The starting design was a 120-residue nanobody (VHH) modelled against bacterial large ribosomal subunit protein uL18. It sat with CDR2 lying along the target's β-strands, CDR3 reaching a neighbouring loop, and CDR1 and the framework adding contacts.

Target sequence: MKSSKFLARKRRGLKAKYVIKQTNKPRLVVFRSISHIYCQVVQPSSKGDVVIAQASTVEKDLRSKLEGSKVEQAKAIGKLIAERTLNGKVSEIAFDRNGFNYHGRIKALADAAREAGLNF

Starting design: QVQLVESGGGLVQAGGSLRLSCAASGFTFPIYMFNWFRRAPGKEREFVAAINWNTGFMFYTDSVQGRFTISRDHAKNTVSLQMNSLRPEDTAVYYCAAEEERGGNYYEYWGQGTRVTVSA

All structures and binding effects described here were inferred by computation, and none was observed experimentally. Numbering is sequential along each chain and follows no antibody scheme.

In the starting model, binder Met33, Asn52 and Phe57 gathered around target Phe31. Phe57 also touched target Gln40, which hydrogen bonded to the backbone of binder Met58. Binder Phe59 lay across target Tyr38, Gln40, Gln54, Ala55 and Ser56, and binder Asn54 met target Phe6. From the framework, Phe47 rested on target Val58, while Asp62 and the Tyr60 backbone hydrogen bonded to target Gln54. In CDR3, Glu99 hydrogen bonded to target Ser33, and Tyr106 leaned on target Ile34. Each trial applied script-chosen substitutions to the baseline, meaning the best design up to that point.

Trial 1 made Y32W+M58T+F59L+G104D, which according to the structural model greatly decreased binding. The variant could not be placed reliably, so its contacts were unknown. Binder Tyr32 and Gly104 had made no steady contact, and Met58 had bonded through its backbone. Shrinking the broadly packed Phe59 was a plausible cost, though its effect could not be separated from the others.

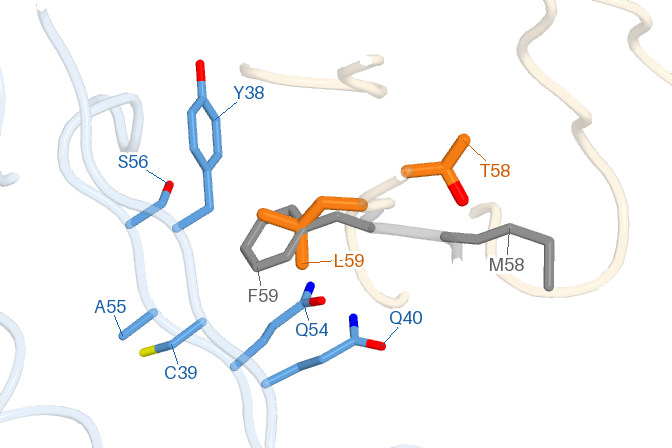
F59L and M58T near target Tyr38, Gln40 and Gln54, with old side chains in gray, new ones in orange and target residues in blue. In every panel, a dashed line is a polar contact in that particular model; some don't hold up in repeat predictions, and the text doesn't count them.

Trial 2, Y32Q+F57W, was flagged for a predicted affinity loss. No dependable pose emerged. Binder Phe57 had fitted against target Phe31 and Gln40, where the larger tryptophan may have been hard to accommodate. The change at binder Tyr32 could also have contributed.

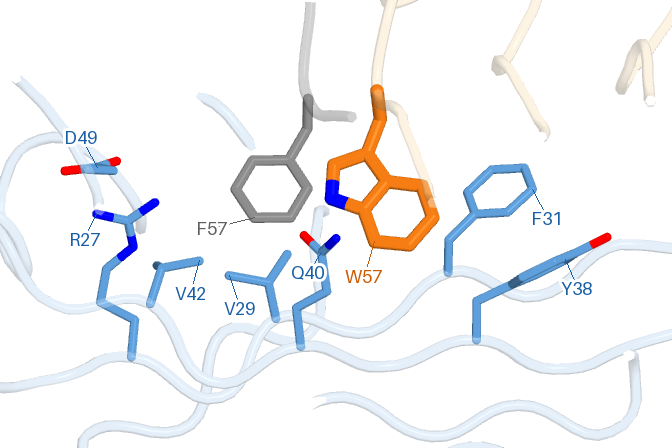
F57W among target Val29, Phe31, Gln40 and Val42.

Carrying E99Q+Y106S in trial 3, the binder was expected to attach far less firmly. Its placement became uncertain. Both substitutions altered CDR3's hold on the target's Ser33–Ile34 loop: glutamine can still hydrogen bond but lacks glutamate's charge, and serine offers little of tyrosine's surface for covering an isoleucine.

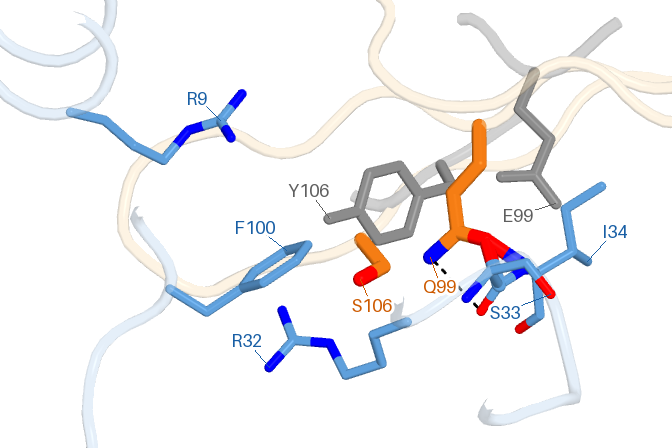
E99Q and Y106S beside target Arg32, Ser33 and Ile34.

In trial 4, P30G+N52Q+F59L+Y106I sharply weakened predicted affinity. The model found no convincing arrangement. Binder Pro30 had no steady partner, but the other substitutions disturbed residues packed on target Phe31, Tyr38 and Ile34. This was another large loss involving F59L, which suggested, without proving, that the aromatic ring mattered.

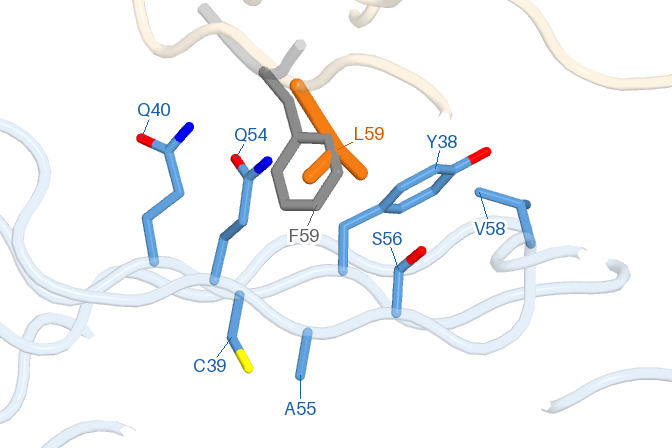
F59L with target Tyr38, Gln40, Gln54 and Val58.

Under M33F+N54D+E101R+Y106L in trial 5, the modelled interface became neither clearly stronger nor weaker. In a shifted pose, binder Phe33 reached target Tyr38 as well as Phe31, and Leu106 covered target Ser33 as well as Ile34. However, binder Asp54 let go of target Phe6, Arg101 found no steady partner, and the hydrogen bonds from binder Asp62 and Glu99 disappeared. Added packing seemed to offset these losses, and the starting design remained the baseline.

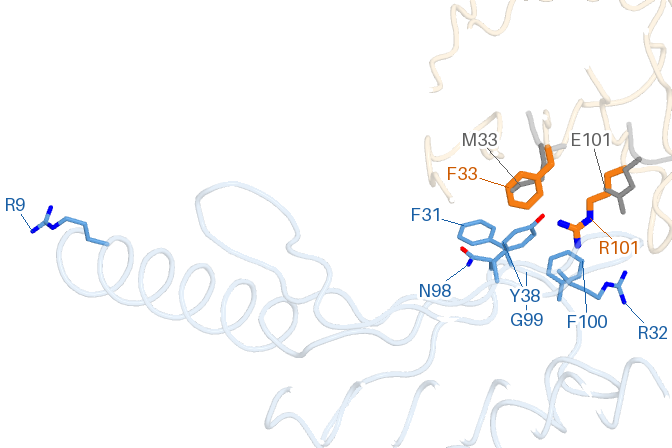
M33F and E101R near target Phe31, Tyr38 and Phe100.

Trial 6 made N54D+E101R+G104D+Y106I, which by the model's account left binding about the same. The pose shifted, and previously idle CDR3 positions engaged. Binder Arg101 hydrogen bonded to the target backbone at Asn98 and Gly99, Asp104 bonded to target Arg32 and Asn101, and Ile106 touched target Ser33, Ile34 and Phe100. Meanwhile, binder positions 33, 54 and 59 lost packing, and binder Asp62 came close to the like-charged target Asp61. These effects may have cancelled, and nothing was carried forward.

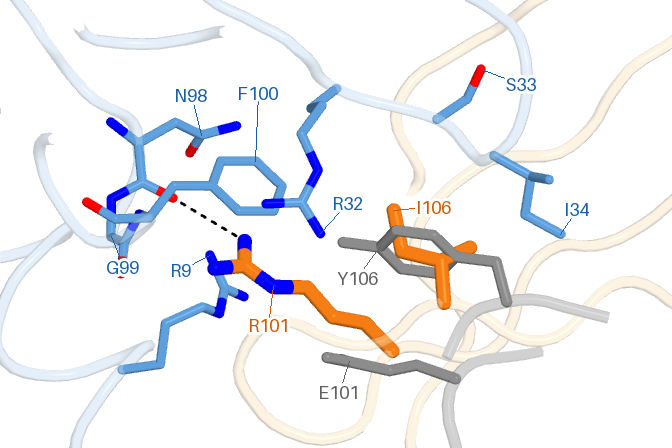
Y106I and E101R with target Ser33, Ile34, Asn98, Gly99 and Phe100.

Trial 7, N54L+E101Q+Y106N+Y107I, registered a computed affinity loss. The complex was too uncertain to read. Of the replaced binder residues, only Asn54 and Tyr106 had made steady contacts, with target Phe6 and Ile34 respectively. A small, polar asparagine was probably a poor partner for that isoleucine.

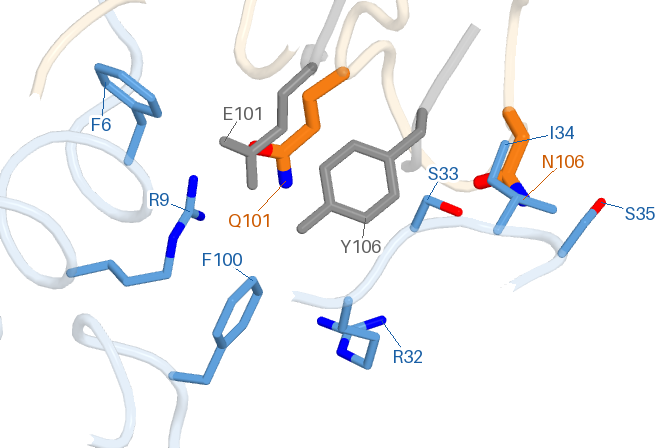
Y106N and E101Q laid onto the earlier design's pose, near target Ser33, Ile34 and Phe100.

With P30Y+N54R+F57Y+F59V in trial 8, the binder was predicted to attach much less firmly. It had no well-defined position on the target. Valine could hardly span the surface that binder Phe59 had covered, and tyrosine added a hydroxyl to the ring beside target Phe31. Either could have hurt, as could the accompanying substitutions.

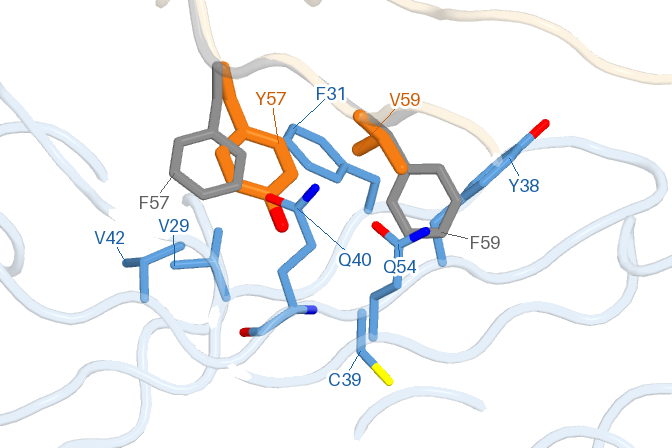
F59V and F57Y laid onto the earlier design's pose, beside target Phe31, Tyr38 and Gln40.

In trial 9, T55R+Y107R improved predicted affinity. Binder Thr55 had made no steady contact, whereas the longer Arg55 lay against target Asn98 and hydrogen bonded to both its backbone and side chain. Arginine's reach and its hydrogen-bond donors suit such a polar loop. Binder position 107 had no steady contact before or after, so T55R was the likelier contributor, although it was not tested alone. Both substitutions entered the baseline.

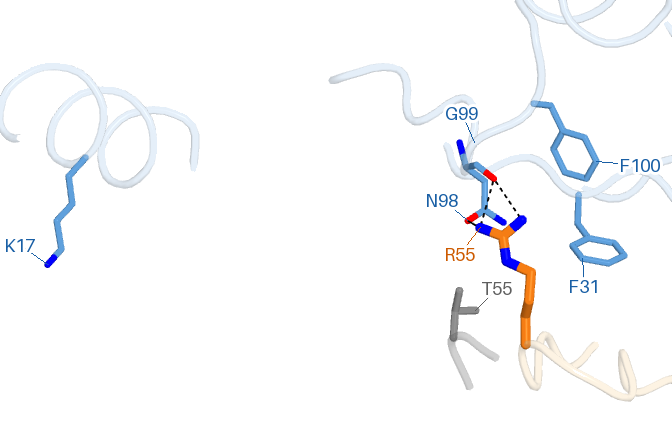
T55R near target Asn98, Gly99 and Phe100.

Under R55E+F57L in trial 10, the modelled interface became much weaker. Binder Glu55 only grazed target Asn98, and its carboxylate could not donate the hydrogen bonds that arginine had. Binder Leu57 kept target Phe31 and picked up Val29, but gave up Tyr38 and Gln40, both touched by Phe57 in this baseline. Lost bonding and poorer coverage of the strands were both plausible causes.

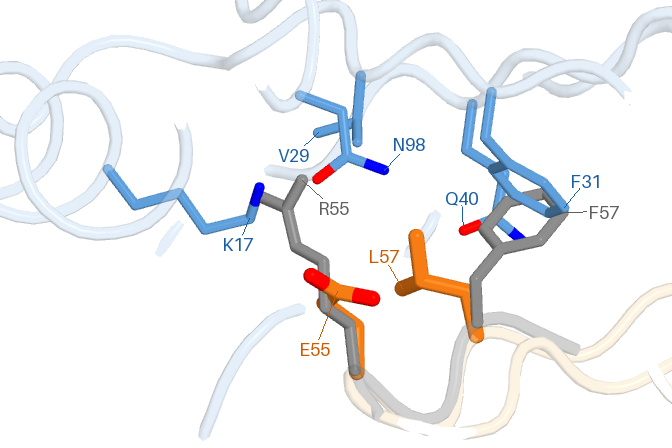
F57L and R55E, with the old binder laid onto the new pose, near target Val29, Phe31, Gln40 and Asn98.

Trial 11 made Y32Q+N52K+F57Y+E99Y, which according to the model decreased binding steeply. No trustworthy pose remained. In the baseline, binder Tyr32 had joined Asn52 and Phe57 around target Phe31, and Tyr32 and Glu99 bonded to the target backbone at Arg32 and Ile34 respectively. Every substitution therefore disturbed a residue holding the same short stretch.

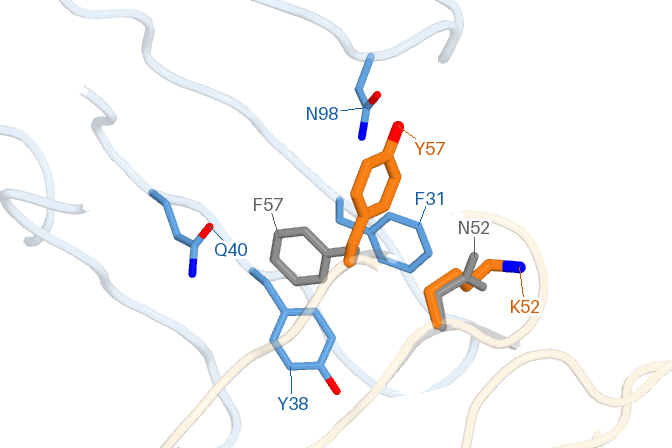
F57Y and N52K laid onto the earlier design's pose, with target Phe31, Tyr38 and Gln40.

Carrying N52K+F57E in trial 12, the binder was expected to hold far less firmly. The model could not settle on a placement. Both original residues had rested on target Phe31. Burying charged groups against a nonpolar ring means stripping away their water with little in return, which may explain the loss.

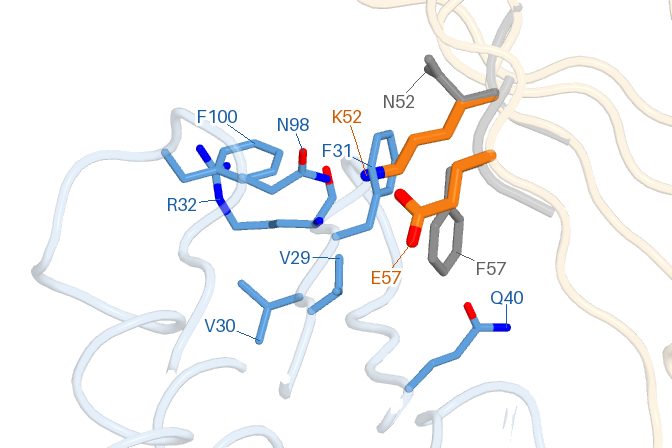
F57E and N52K laid onto the earlier design's pose, around target Val29, Phe31 and Gln40.

In trial 13, M58T+E101R+G104D+Y106L greatly improved predicted affinity, and all four entered the baseline. As the pose shifted, binder position 101 traded contact with target Ile34 for packing on Phe100 and hydrogen bonds to the Asn98 and Gly99 backbone. Where glycine had made no steady contact, binder Asp104 bonded to target Asn101 and His103 and, through its own backbone, to Arg32. Binder Leu106 covered target Ser33 and Ile34, and Thr58 kept the backbone bond to target Gln40. Binder Arg55 lost its bond to the target Asn98 backbone but formed a salt bridge with Asp96, despite nearing the positive Arg27.

E101R and G104D had also appeared together in trial 6 without a net gain. Their value therefore seemed to depend on context, which here included binder Arg55, Leu106 and an unchanged Asn54.

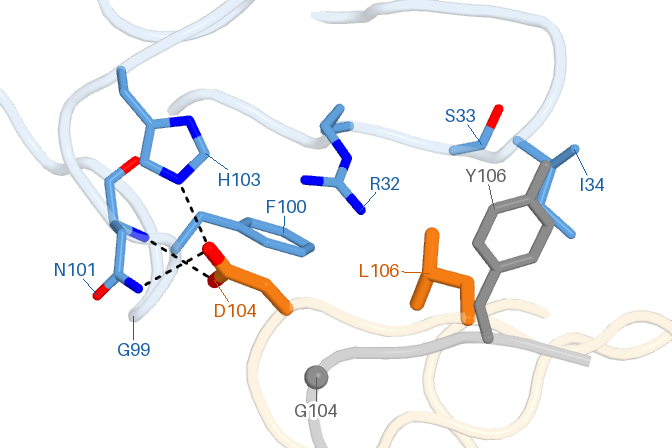
G104D and Y106L, with the old binder laid onto the new pose, beside target Arg32, Ile34, Asn101 and His103.

Trial 14, Y32Q+T58N, was flagged for a large predicted affinity loss. Binder Gln32 kept the hydrogen bond to the target Arg32 backbone, and Asn58 kept the backbone bond to target Gln40. What vanished was the tyrosine's packing against target Phe31, Arg32 and Phe100. This pointed to the ring as the important feature, though T58N could have shared the blame.

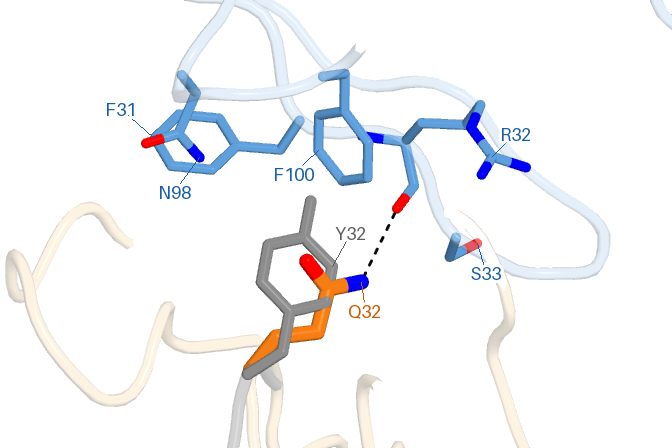
Y32Q among target Phe31, Arg32 and Phe100.

Under Y32E+T58H in trial 15, the computed interface became weaker. Binder Glu32 still touched target Phe100 and found a hydrogen bond to Asn98, but lost Phe31 and Arg32. Binder His58 preserved the backbone bond, while Met33 slipped off target Tyr38. Again, a polar contact apparently failed to replace the aromatic ring.

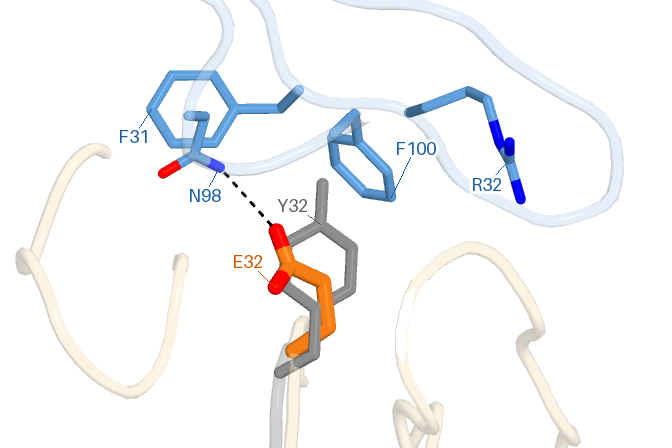
Y32E with target Phe31, Arg32, Asn98 and Phe100.

Trial 16 made E99W+G103L+D104T+R107W, which in the structural model greatly decreased binding. The variant's contacts could not be assigned with confidence. Threonine may have failed to reproduce the bonds from binder Asp104 to target Asn101 and His103. The bulky replacements may also have crowded CDR3, where Glu99 had fitted against target Ser33 and Ile34, and Gly103 and Arg107 had only brushed the target.

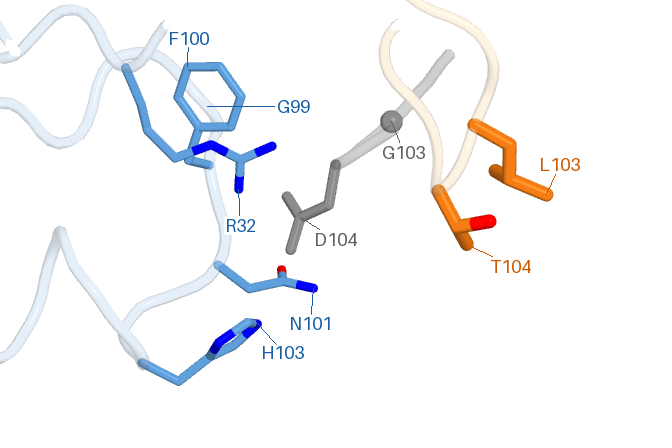
D104T and G103L laid onto the earlier design's pose, near target Phe100, Asn101 and His103.

Trial 17, F34M+E108P, registered essentially no change in predicted affinity. Binder position 34 made no steady contact with either side chain, and Pro108 rested on target Ile34 as Glu108 had. Neither substitution was kept.

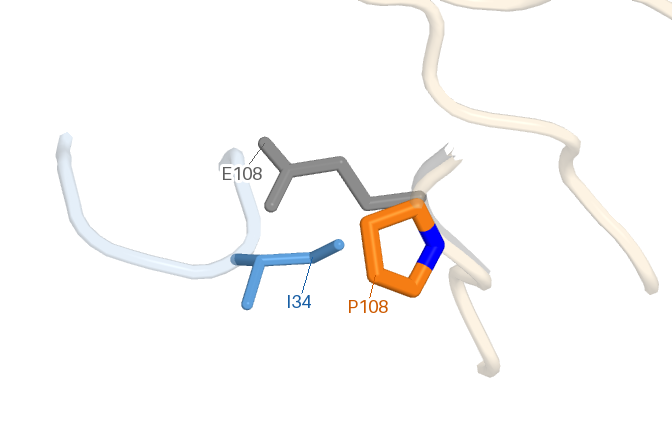
E108P, with the old binder laid onto the new pose, beside target Ile34.

The best design was the one from trial 13, carrying T55R+M58T+E101R+G104D+Y106L+Y107R relative to the start. It was predicted to bind far better than the starting design, with a confidently modelled interface.

Final design: QVQLVESGGGLVQAGGSLRLSCAASGFTFPIYMFNWFRRAPGKEREFVAAINWNRGFTFYTDSVQGRFTISRDHAKNTVSLQMNSLRPEDTAVYYCAAEERRGDNLREYWGQGTRVTVSA

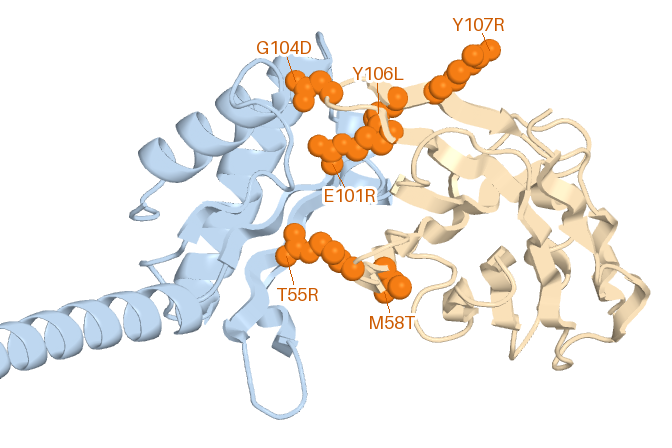
The whole final complex, with the target in pale blue, the binder in pale orange and side chains that differ from the start as orange spheres.

Overall, the predictions favored an aromatic core on the target's strands, bordered by polar contacts. In the core, binder Tyr32 lay against target Phe31 and Phe100, Phe57 over target Val29, Phe31, Gln40 and Val42, and Phe59 over target Phe31, Tyr38 and Gln40, supported by binder Met33, Phe47 and a neutral Asn52. At the border, they favored a combination of binder Arg55 for target Asp96 and Asn98, Arg101 for the target's Asn98–Phe100 loop, and Asp104 for target Asn101 and His103. Binder Glu99 and a hydrophobic residue at 106 suited target Ser33 and Ile34. Binder position 58 bonded through its backbone, with threonine in the best design.

The predictions disfavored variants that replaced the binder's rings at 32, 57 or 59, put charge beside target Phe31 through 52 or 57, reversed the charge at 55, added bulk at 99, or made 106 small and polar. Because substitutions always came in groups, these preferences were inferred from combinations and were not established for any single position.